Side-chain substitutions in a minibinder against a Pcc1-like subunit

The target is a Pcc1-like subunit of the KEOPS complex from Halobacteriales, and the sequence used may represent one domain of it. Its binding site is a set of strands, together with adjoining loops and the amino-terminal segment.

Target sequence: MYLSPAVRTARDDPTDGVTTRLTIRPTDDAEPVRAVVAEHGTVEAVTRFGSVRATVPEPAVEPLLDALPETETVETWTAVADDDGAEG

Starting design, an 89-residue minibinder: SNEEVYKELMSLLEKHPKPAAKFLRVLKRSKNYDEETRRIIARLVDEAEGKSPLVNLLTAKKIVRLIYERYGPRVYLLIETFDDIIKNQ

Here is the predicted structure of the unmutated complex.
Amino acid sequence: MYLSPAVRTARDDPTDGVTTRLTIRPTDDAEPVRAVVAEHGTVEAVTRFGSVRATVPEPAVEPLLDALPETETVETWTAVADDDGAEG
Amino acid sequence: SNEEVYKELMSLLEKHPKPAAKFLRVLKRSKNYDEETRRIIARLVDEAEGKSPLVNLLTAKKIVRLIYERYGPRVYLLIETFDDIIKNQ
Repeated sequence: MYLSPAVRTARDDPTDGVTTRLTIRPTDDAEPVRAVVAEHGTVEAVTRFGSVRATVPEPAVEPLLDALPETETVETWTAVADDDGAEG
Repeated sequence: SNEEVYKELMSLLEKHPKPAAKFLRVLKRSKNYDEETRRIIARLVDEAEGKSPLVNLLTAKKIVRLIYERYGPRVYLLIETFDDIIKNQ
């Protein structure tokens, strides 16, 4: 499972009251991943390529990663409607 | 396959040249890459600023290729980001 630098930072040094936008690429099936995400945060979407998009409190990142089924990558995503204002 | 996604992303960039400027801004702000890669991306985006839609397109292709080469075939995030930009334009 690959974790991007931003995800590793949220895992290792979480800030209370801060959320992060995760994009999670399952190895196979998105549904088990979606179910785990729903226990730790909010499922925003499943993309046309099967990535699960989530909004997760930073302190929940480590327990989420520990509970994930077989997963290829965990990275962050940018909400493009917000790129000028960047509130996340 | 990852190569198919990469080729599709390159095709989408050519079909939709106007969104390239916003795509470059998103890439510059991304924290998904190591510091050296982020510095290269930022320099390329800064050099393209204020030039032309063609320069923006060529710059976006360079960055997509850089990311594909450095992080293997993990282009799904890139195409999904570009999809979002097209959808919101």

All structures and outcomes described here are computational predictions for the interface, not measurements. In the starting model, the binder's fifth helix lies across the target's strands and reaches target Phe49 and Val80 in the loops. The second helix meets the target around Thr78 and Val80, and the loop following it lies beside target Ser4, Ala6 and Thr76. Each trial makes one or two substitutions in the best design so far, called the parent, and is judged against it.

The first trial makes R74L, and with it the modelled complex seems more tightly bound. In the fifth helix, binder Arg74 rests against target Tyr2 and Thr73, whereas leucine rests against Tyr2 and Glu75. Nearby, binder Leu77 gains contact with target Trp77, although binder Tyr76 loses its hydrogen bond to target Arg25. The arginine forms no salt bridge, so a compact nonpolar side chain plausibly provides the packing without bringing an unpaired charge. This variant becomes the parent.

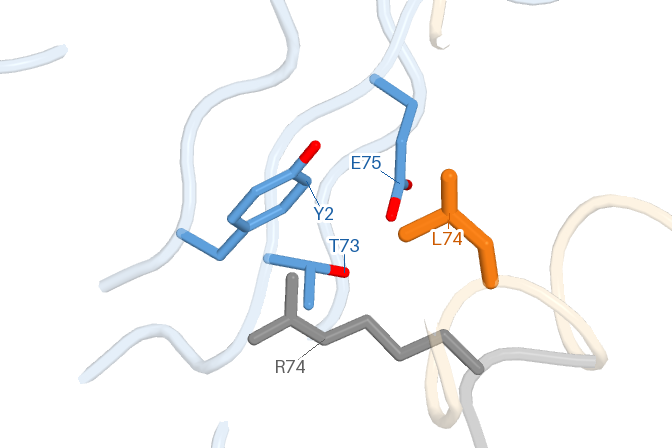
R74L beside target Tyr2, Thr73 and Glu75, with the old side chain in gray, the new one in orange and target residues in blue. Here and below, any dashes link polar atoms that lie close in one sampled model; the text counts only contacts that most of the models share.

For the L74F variant, predicted binding to the target deteriorates. Phenylalanine keeps the leucine's contacts with target Tyr2 and Glu75 and adds Ser4 and Thr73. Touching more of the target is therefore not enough. The rigid ring may fit this largely polar patch less comfortably, though the contacts alone do not explain the decline. Leu74 stays.

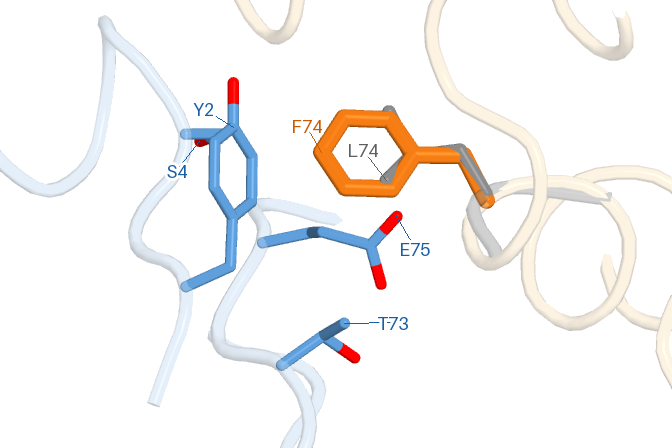
L74F with target Tyr2, Ser4, Thr73 and Glu75.

Relative to the parent, K31L with Y76E greatly weakens the predicted association. In the parent, binder Lys31 forms a backbone-to-backbone hydrogen bond with target Ala6, and binder Tyr76 lies against target Arg25 and Phe49. The variant cannot be placed reliably on the target, so its contacts are unknown. Exchanging an aromatic ring for a carboxylate beside Phe49 could be costly, but the two effects cannot be separated. Neither substitution is kept.

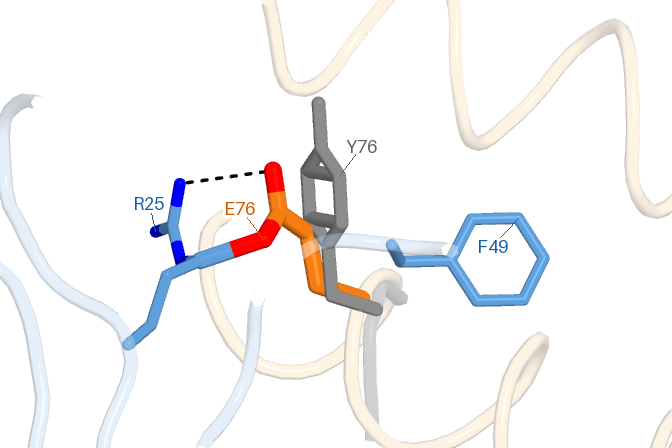
Y76E with target Arg25 and Phe49.

The variant carrying K31S and D84I, modelled in complex with the target, is seemingly a much weaker binder. Ser31 only grazes the target and lacks the backbone hydrogen bond to Ala6. Ile84 still contacts target Val80 but cannot replace the salt bridge from binder Asp84, in the fifth helix, to target Arg53. Binder Tyr71 and Leu74 also lose contact with target Tyr2. Either missing polar link could contribute, and the parent stands.

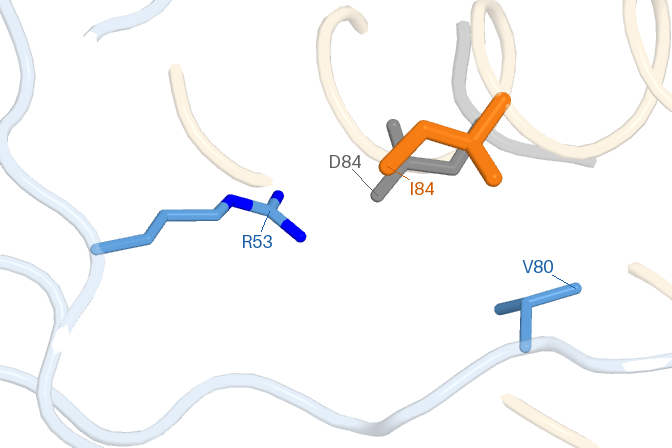
D84I with target Arg53 and Val80.

Introducing D84K alone brings a large decline in predicted binding. Where binder Asp84 pairs with target Arg53 and touches Val80, the lysine variant yields no dependable bound arrangement. A reasonable inference is that reversing the charge replaces attraction to Arg53 with repulsion. Both this result and the isoleucine variant are consistent with a need for an acid here, and Asp84 is retained.

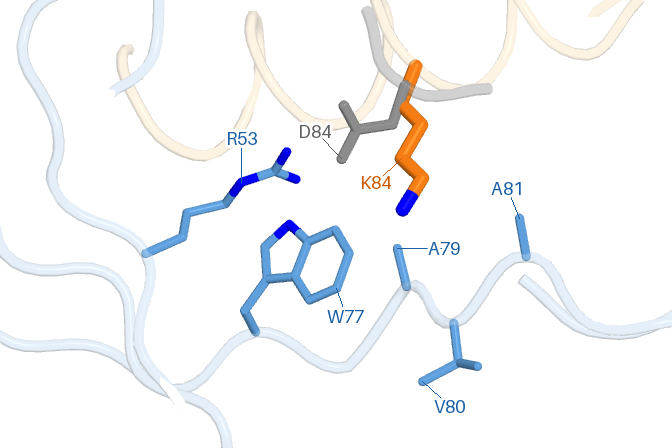
D84K with target Arg53, Trp77, Ala79, Val80 and Ala81.

When K31R and L78V are assessed together, the binder is predicted to outperform the parent. Arg31 preserves the backbone hydrogen bond to target Ala6, and binder position 78, in the fifth helix, makes no lasting target contact as either leucine or valine. Binder Leu77 gains contact with target Thr23, while some packing against target Tyr2 and Val80 is lost. These shifts do not readily explain the gain, and neither substitution can be credited alone. Both pass into the new parent.

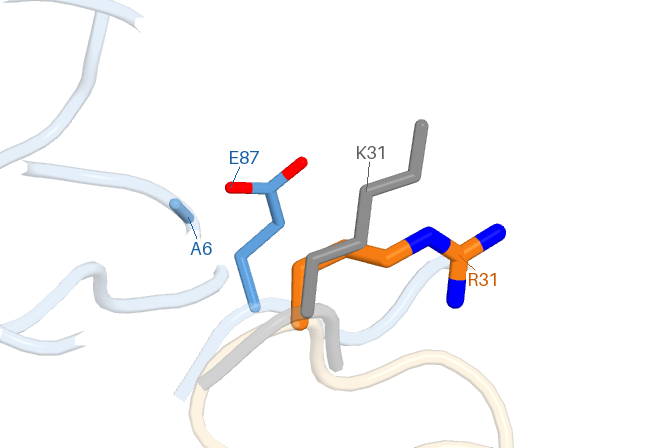
K31R with target Ala6 and Glu87.

With K22D and P73Y, the modelled complex seems more loosely bound. Binder Lys22, in the second helix, donates a hydrogen bond to the backbone of target Val80 and forms a salt bridge with the target's own Asp84. The shorter, negatively charged aspartate keeps neither. In the fifth helix, Tyr73 lies against target Tyr2 and Thr73 and makes a backbone hydrogen bond with Arg25, where proline hardly reaches the target. The losses at position 22 may outweigh these additions, and the pair is discarded.

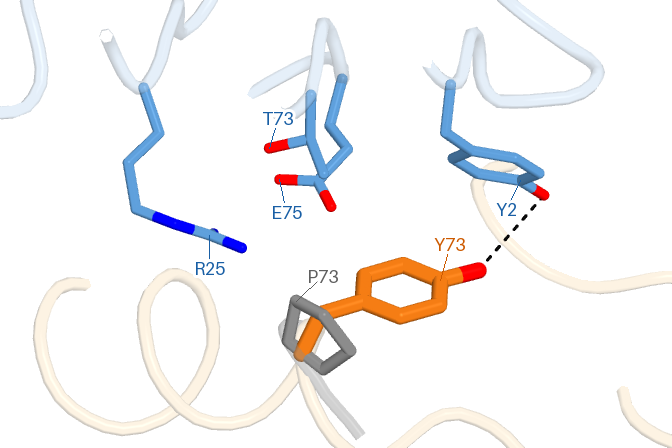
P73Y with target Tyr2, Arg25, Thr73 and Glu75.

For the variant combining L74Q and L77T, binding is expected to deteriorate. Gln74 keeps the leucine's contact with target Glu75 and adds a hydrogen bond to Tyr2. Thr77 still touches target Thr23 and forms a hydrogen bond to Glu75, but gives up the contact with target Trp77. Polar groups must shed water to pair at an interface, so the new bonds may not repay the removal of two neighbouring leucines at once. The parent is unchanged.

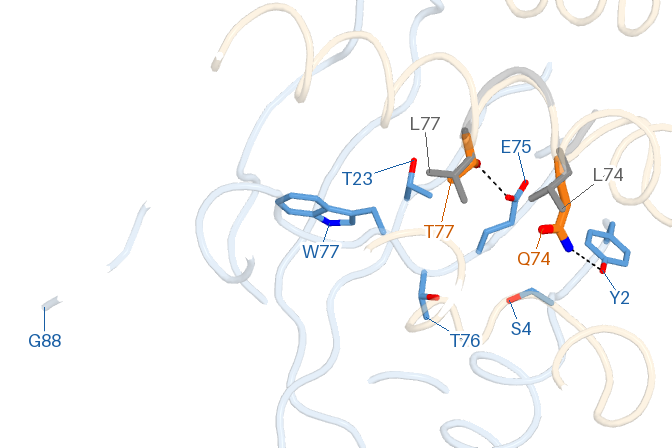
L74Q and L77T with nearby target residues, including Tyr2, Thr23, Glu75 and Trp77.

Compared with the parent, L12R with K22S sharply weakens the computed association. Binder Leu12, in the first helix, only brushes target Arg48, and an arginine there brings two positive charges close together. Ser22 loses the lysine's links to target Val80 and Asp84, and binder Ile85 no longer rests on Val80. Repulsion and the lost links are both plausible causes, and neither substitution is carried forward.

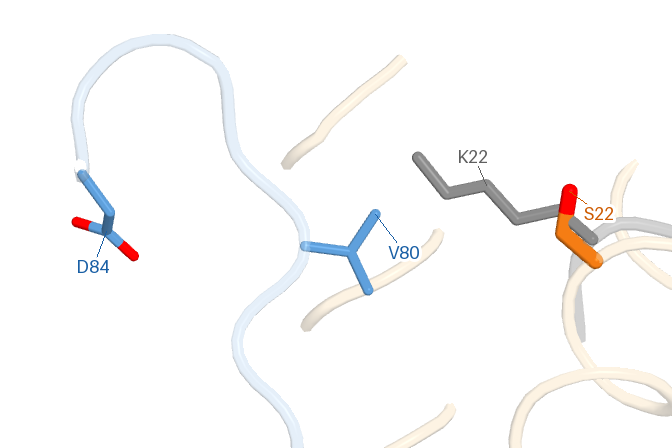
K22S with target Val80 and Asp84.

The P73R variant, modelled with the target, appears to be a weaker binder. Arg73 settles against target Thr73, which proline only skims, but finds no charged partner. Binder Leu77 meanwhile leaves target Thr23 and Trp77 for Glu75. An unpaired charge and this altered packing may account for the decline, although contacts with target Tyr2 and Val80 are gained elsewhere. The parent keeps its proline.

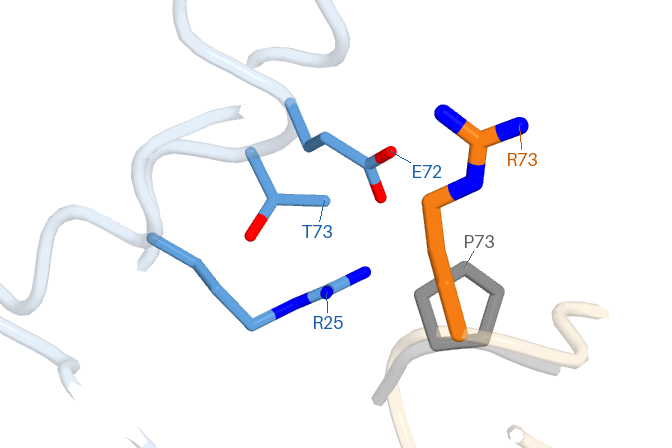
P73R with target Arg25, Glu72 and Thr73.

Introducing S30N and N32S into the binder's loop produces a large fall in predicted binding. Asn32 forms hydrogen bonds with target Ser4 and Thr76, including the backbone of the latter, and Ser32 replaces this network with a bond to Glu75. Asn30 scarcely reaches target Thr78, from a position that had no stable contact. The backbone bond between binder Arg31 and target Ala6 also disappears, suggesting that the loop as a whole is less well seated. The variant is set aside.

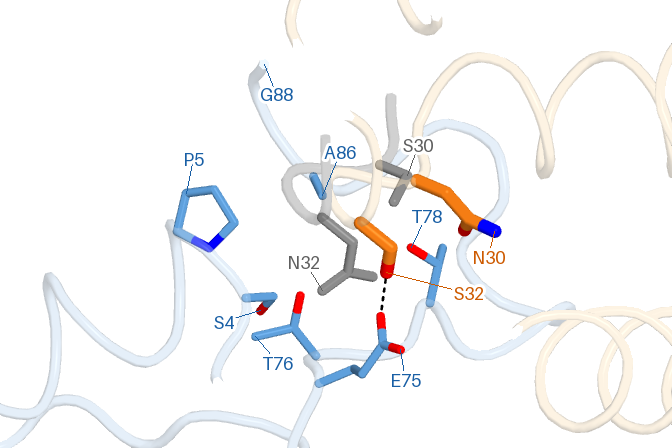
S30N and N32S with nearby target residues, including Ser4, Glu75, Thr76 and Thr78.

With N32S and Y76M assessed together, the binder is predicted to underperform the parent by a wide margin. Ser32 makes only a backbone hydrogen bond with target Tyr2, and again both the asparagine's network and the bond to target Ala6 are lost. Met76 retains the tyrosine's contacts with target Arg25 and Phe49. The recurring loss suggests that the asparagine amide, able to donate and accept hydrogen bonds at a longer reach than serine, holds the loop in place, although N32S is not tested alone. Neither change is adopted.

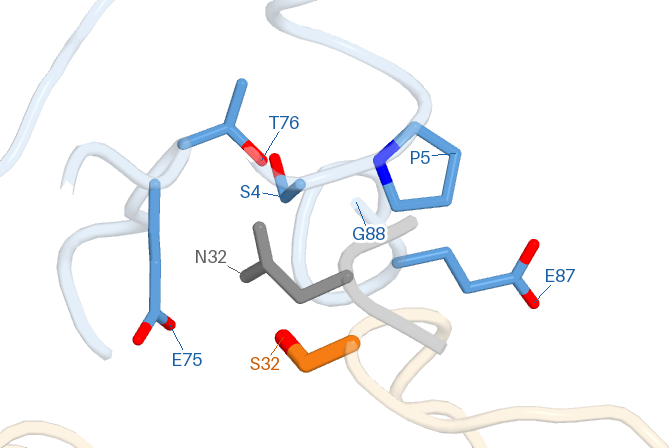
N32S with nearby target residues, including Ser4, Pro5, Glu75 and Thr76.

With R29D and I79Y, the modelled complex seems more loosely bound. Binder position 29, in the second helix, makes no persistent target contact in either parent or variant. In the fifth helix, Tyr79 lies against target Phe49 as isoleucine does, but neighbouring binder Glu80 loses its hydrogen bond to target Ser51. The larger ring may disturb that neighbour, although the charge reversal could also contribute. Both substitutions are dropped.

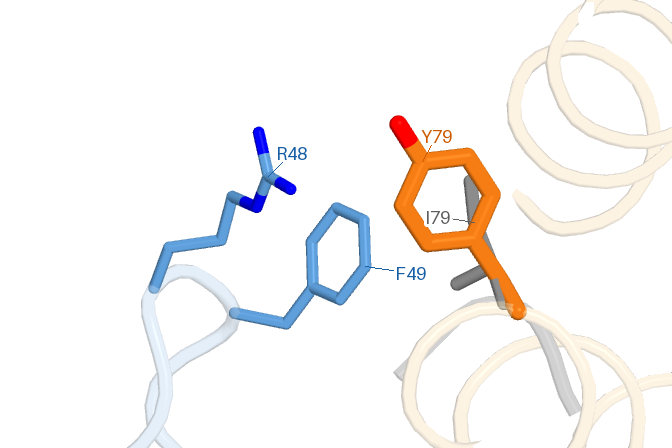
I79Y with target Arg48 and Phe49.

For the R31Y variant, computed binding deteriorates severely. Tyr31 lacks the arginine's backbone hydrogen bond to target Ala6 and makes only glancing contact with Thr76, while binder Val5 loses contact with target Phe49. A side chain can thus affect a bond made by the main chain. The bond appears with lysine and arginine but not with serine or tyrosine, so a long, flexible, basic residue may favor the necessary loop geometry. Arg31 remains.

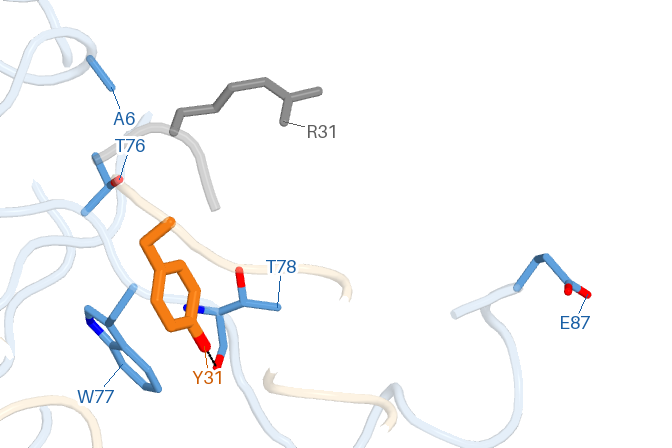
R31Y with target Ala6, Thr76, Trp77, Thr78 and Glu87.

Relative to the parent, Y76A greatly weakens the predicted association. Binder Tyr76 spans target Arg25 and Phe49, and with alanine in its place no reliable complex emerges. An aromatic ring offers a broad surface to both an arginine and a phenylalanine, which a methyl group cannot do. This single substitution points to Tyr76 as an anchor, in keeping with the poor results of the variants containing glutamate or methionine there. The tyrosine is kept.

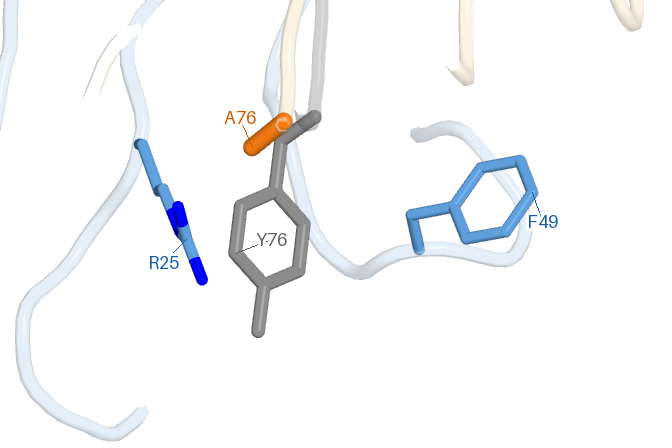
Y76A with target Arg25 and Phe49.

The variant carrying P73R and L77T, modelled in complex with the target, is seemingly a stronger binder. Where proline hardly meets the target, Arg73 rests on target Thr73, forms a salt bridge with Glu72 and donates a hydrogen bond to its backbone. Thr77 exchanges the leucine's contacts with target Thr23 and Trp77 for packing and a hydrogen bond with Glu75. Binder Asn32, Tyr71 and Leu74 also gain contacts with target Tyr2. Since P73R alone and L77T with L74Q both fall short of the same parent, the benefit seems to depend on the combination, perhaps because the smaller threonine lets the helix settle where the arginine can reach Glu72. Both substitutions are kept.

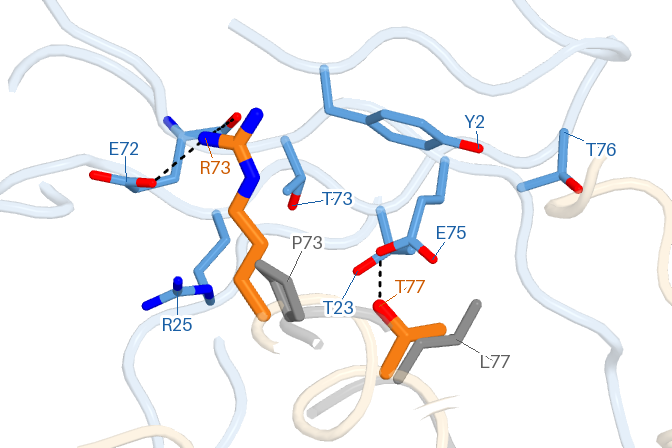
P73R and L77T with nearby target residues, including Tyr2, Thr23, Glu72, Thr73 and Glu75.

This variant is the best design overall. It carries K31R, P73R, R74L, L77T and L78V, has a confidently modelled interface, and is predicted to bind far better than the starting design.

Final design: SNEEVYKELMSLLEKHPKPAAKFLRVLKRSRNYDEETRRIIARLVDEAEGKSPLVNLLTAKKIVRLIYERYGRLVYTVIETFDDIIKNQ

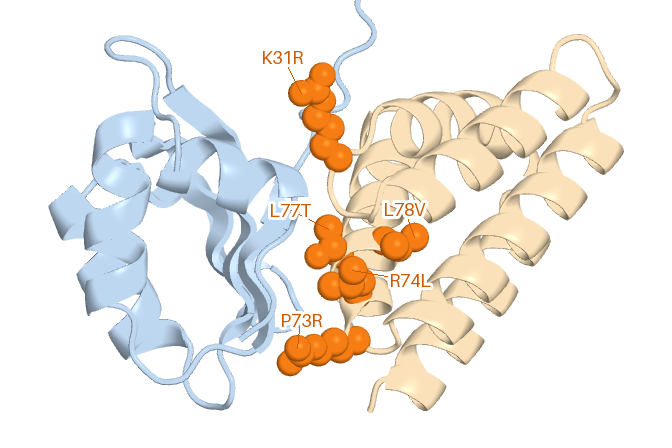
The whole final complex, with the target in pale blue, the binder in pale orange and the side chains that differ from the start as orange spheres.

Against this target, the predictions favor a fifth helix with an aromatic residue at binder position 76, spanning target Arg25 and Phe49, and an acid at position 84, facing target Arg53. They prefer leucine at position 74, and arginine at 73 when threonine occupies 77, so that target Glu72 and Glu75 both have partners. Outside this helix, they favor a long basic residue at 31 and asparagine at 32, holding the binder's loop to target Ser4, Ala6 and Thr76, and lysine at 22, reaching the backbone of target Val80. The evidence for positions 22 and 32 comes only from paired substitutions. Binder Glu8 and Asp83 pair with target Arg48, and binder Glu80 bonds to target Thr47 and Ser51, though none of these acids is varied. The predictions argue against positive charge beside target Arg48 or Arg53, a small side chain at binder position 76, and aromatic rings at positions 31 and 74, even where a ring touches more of the target.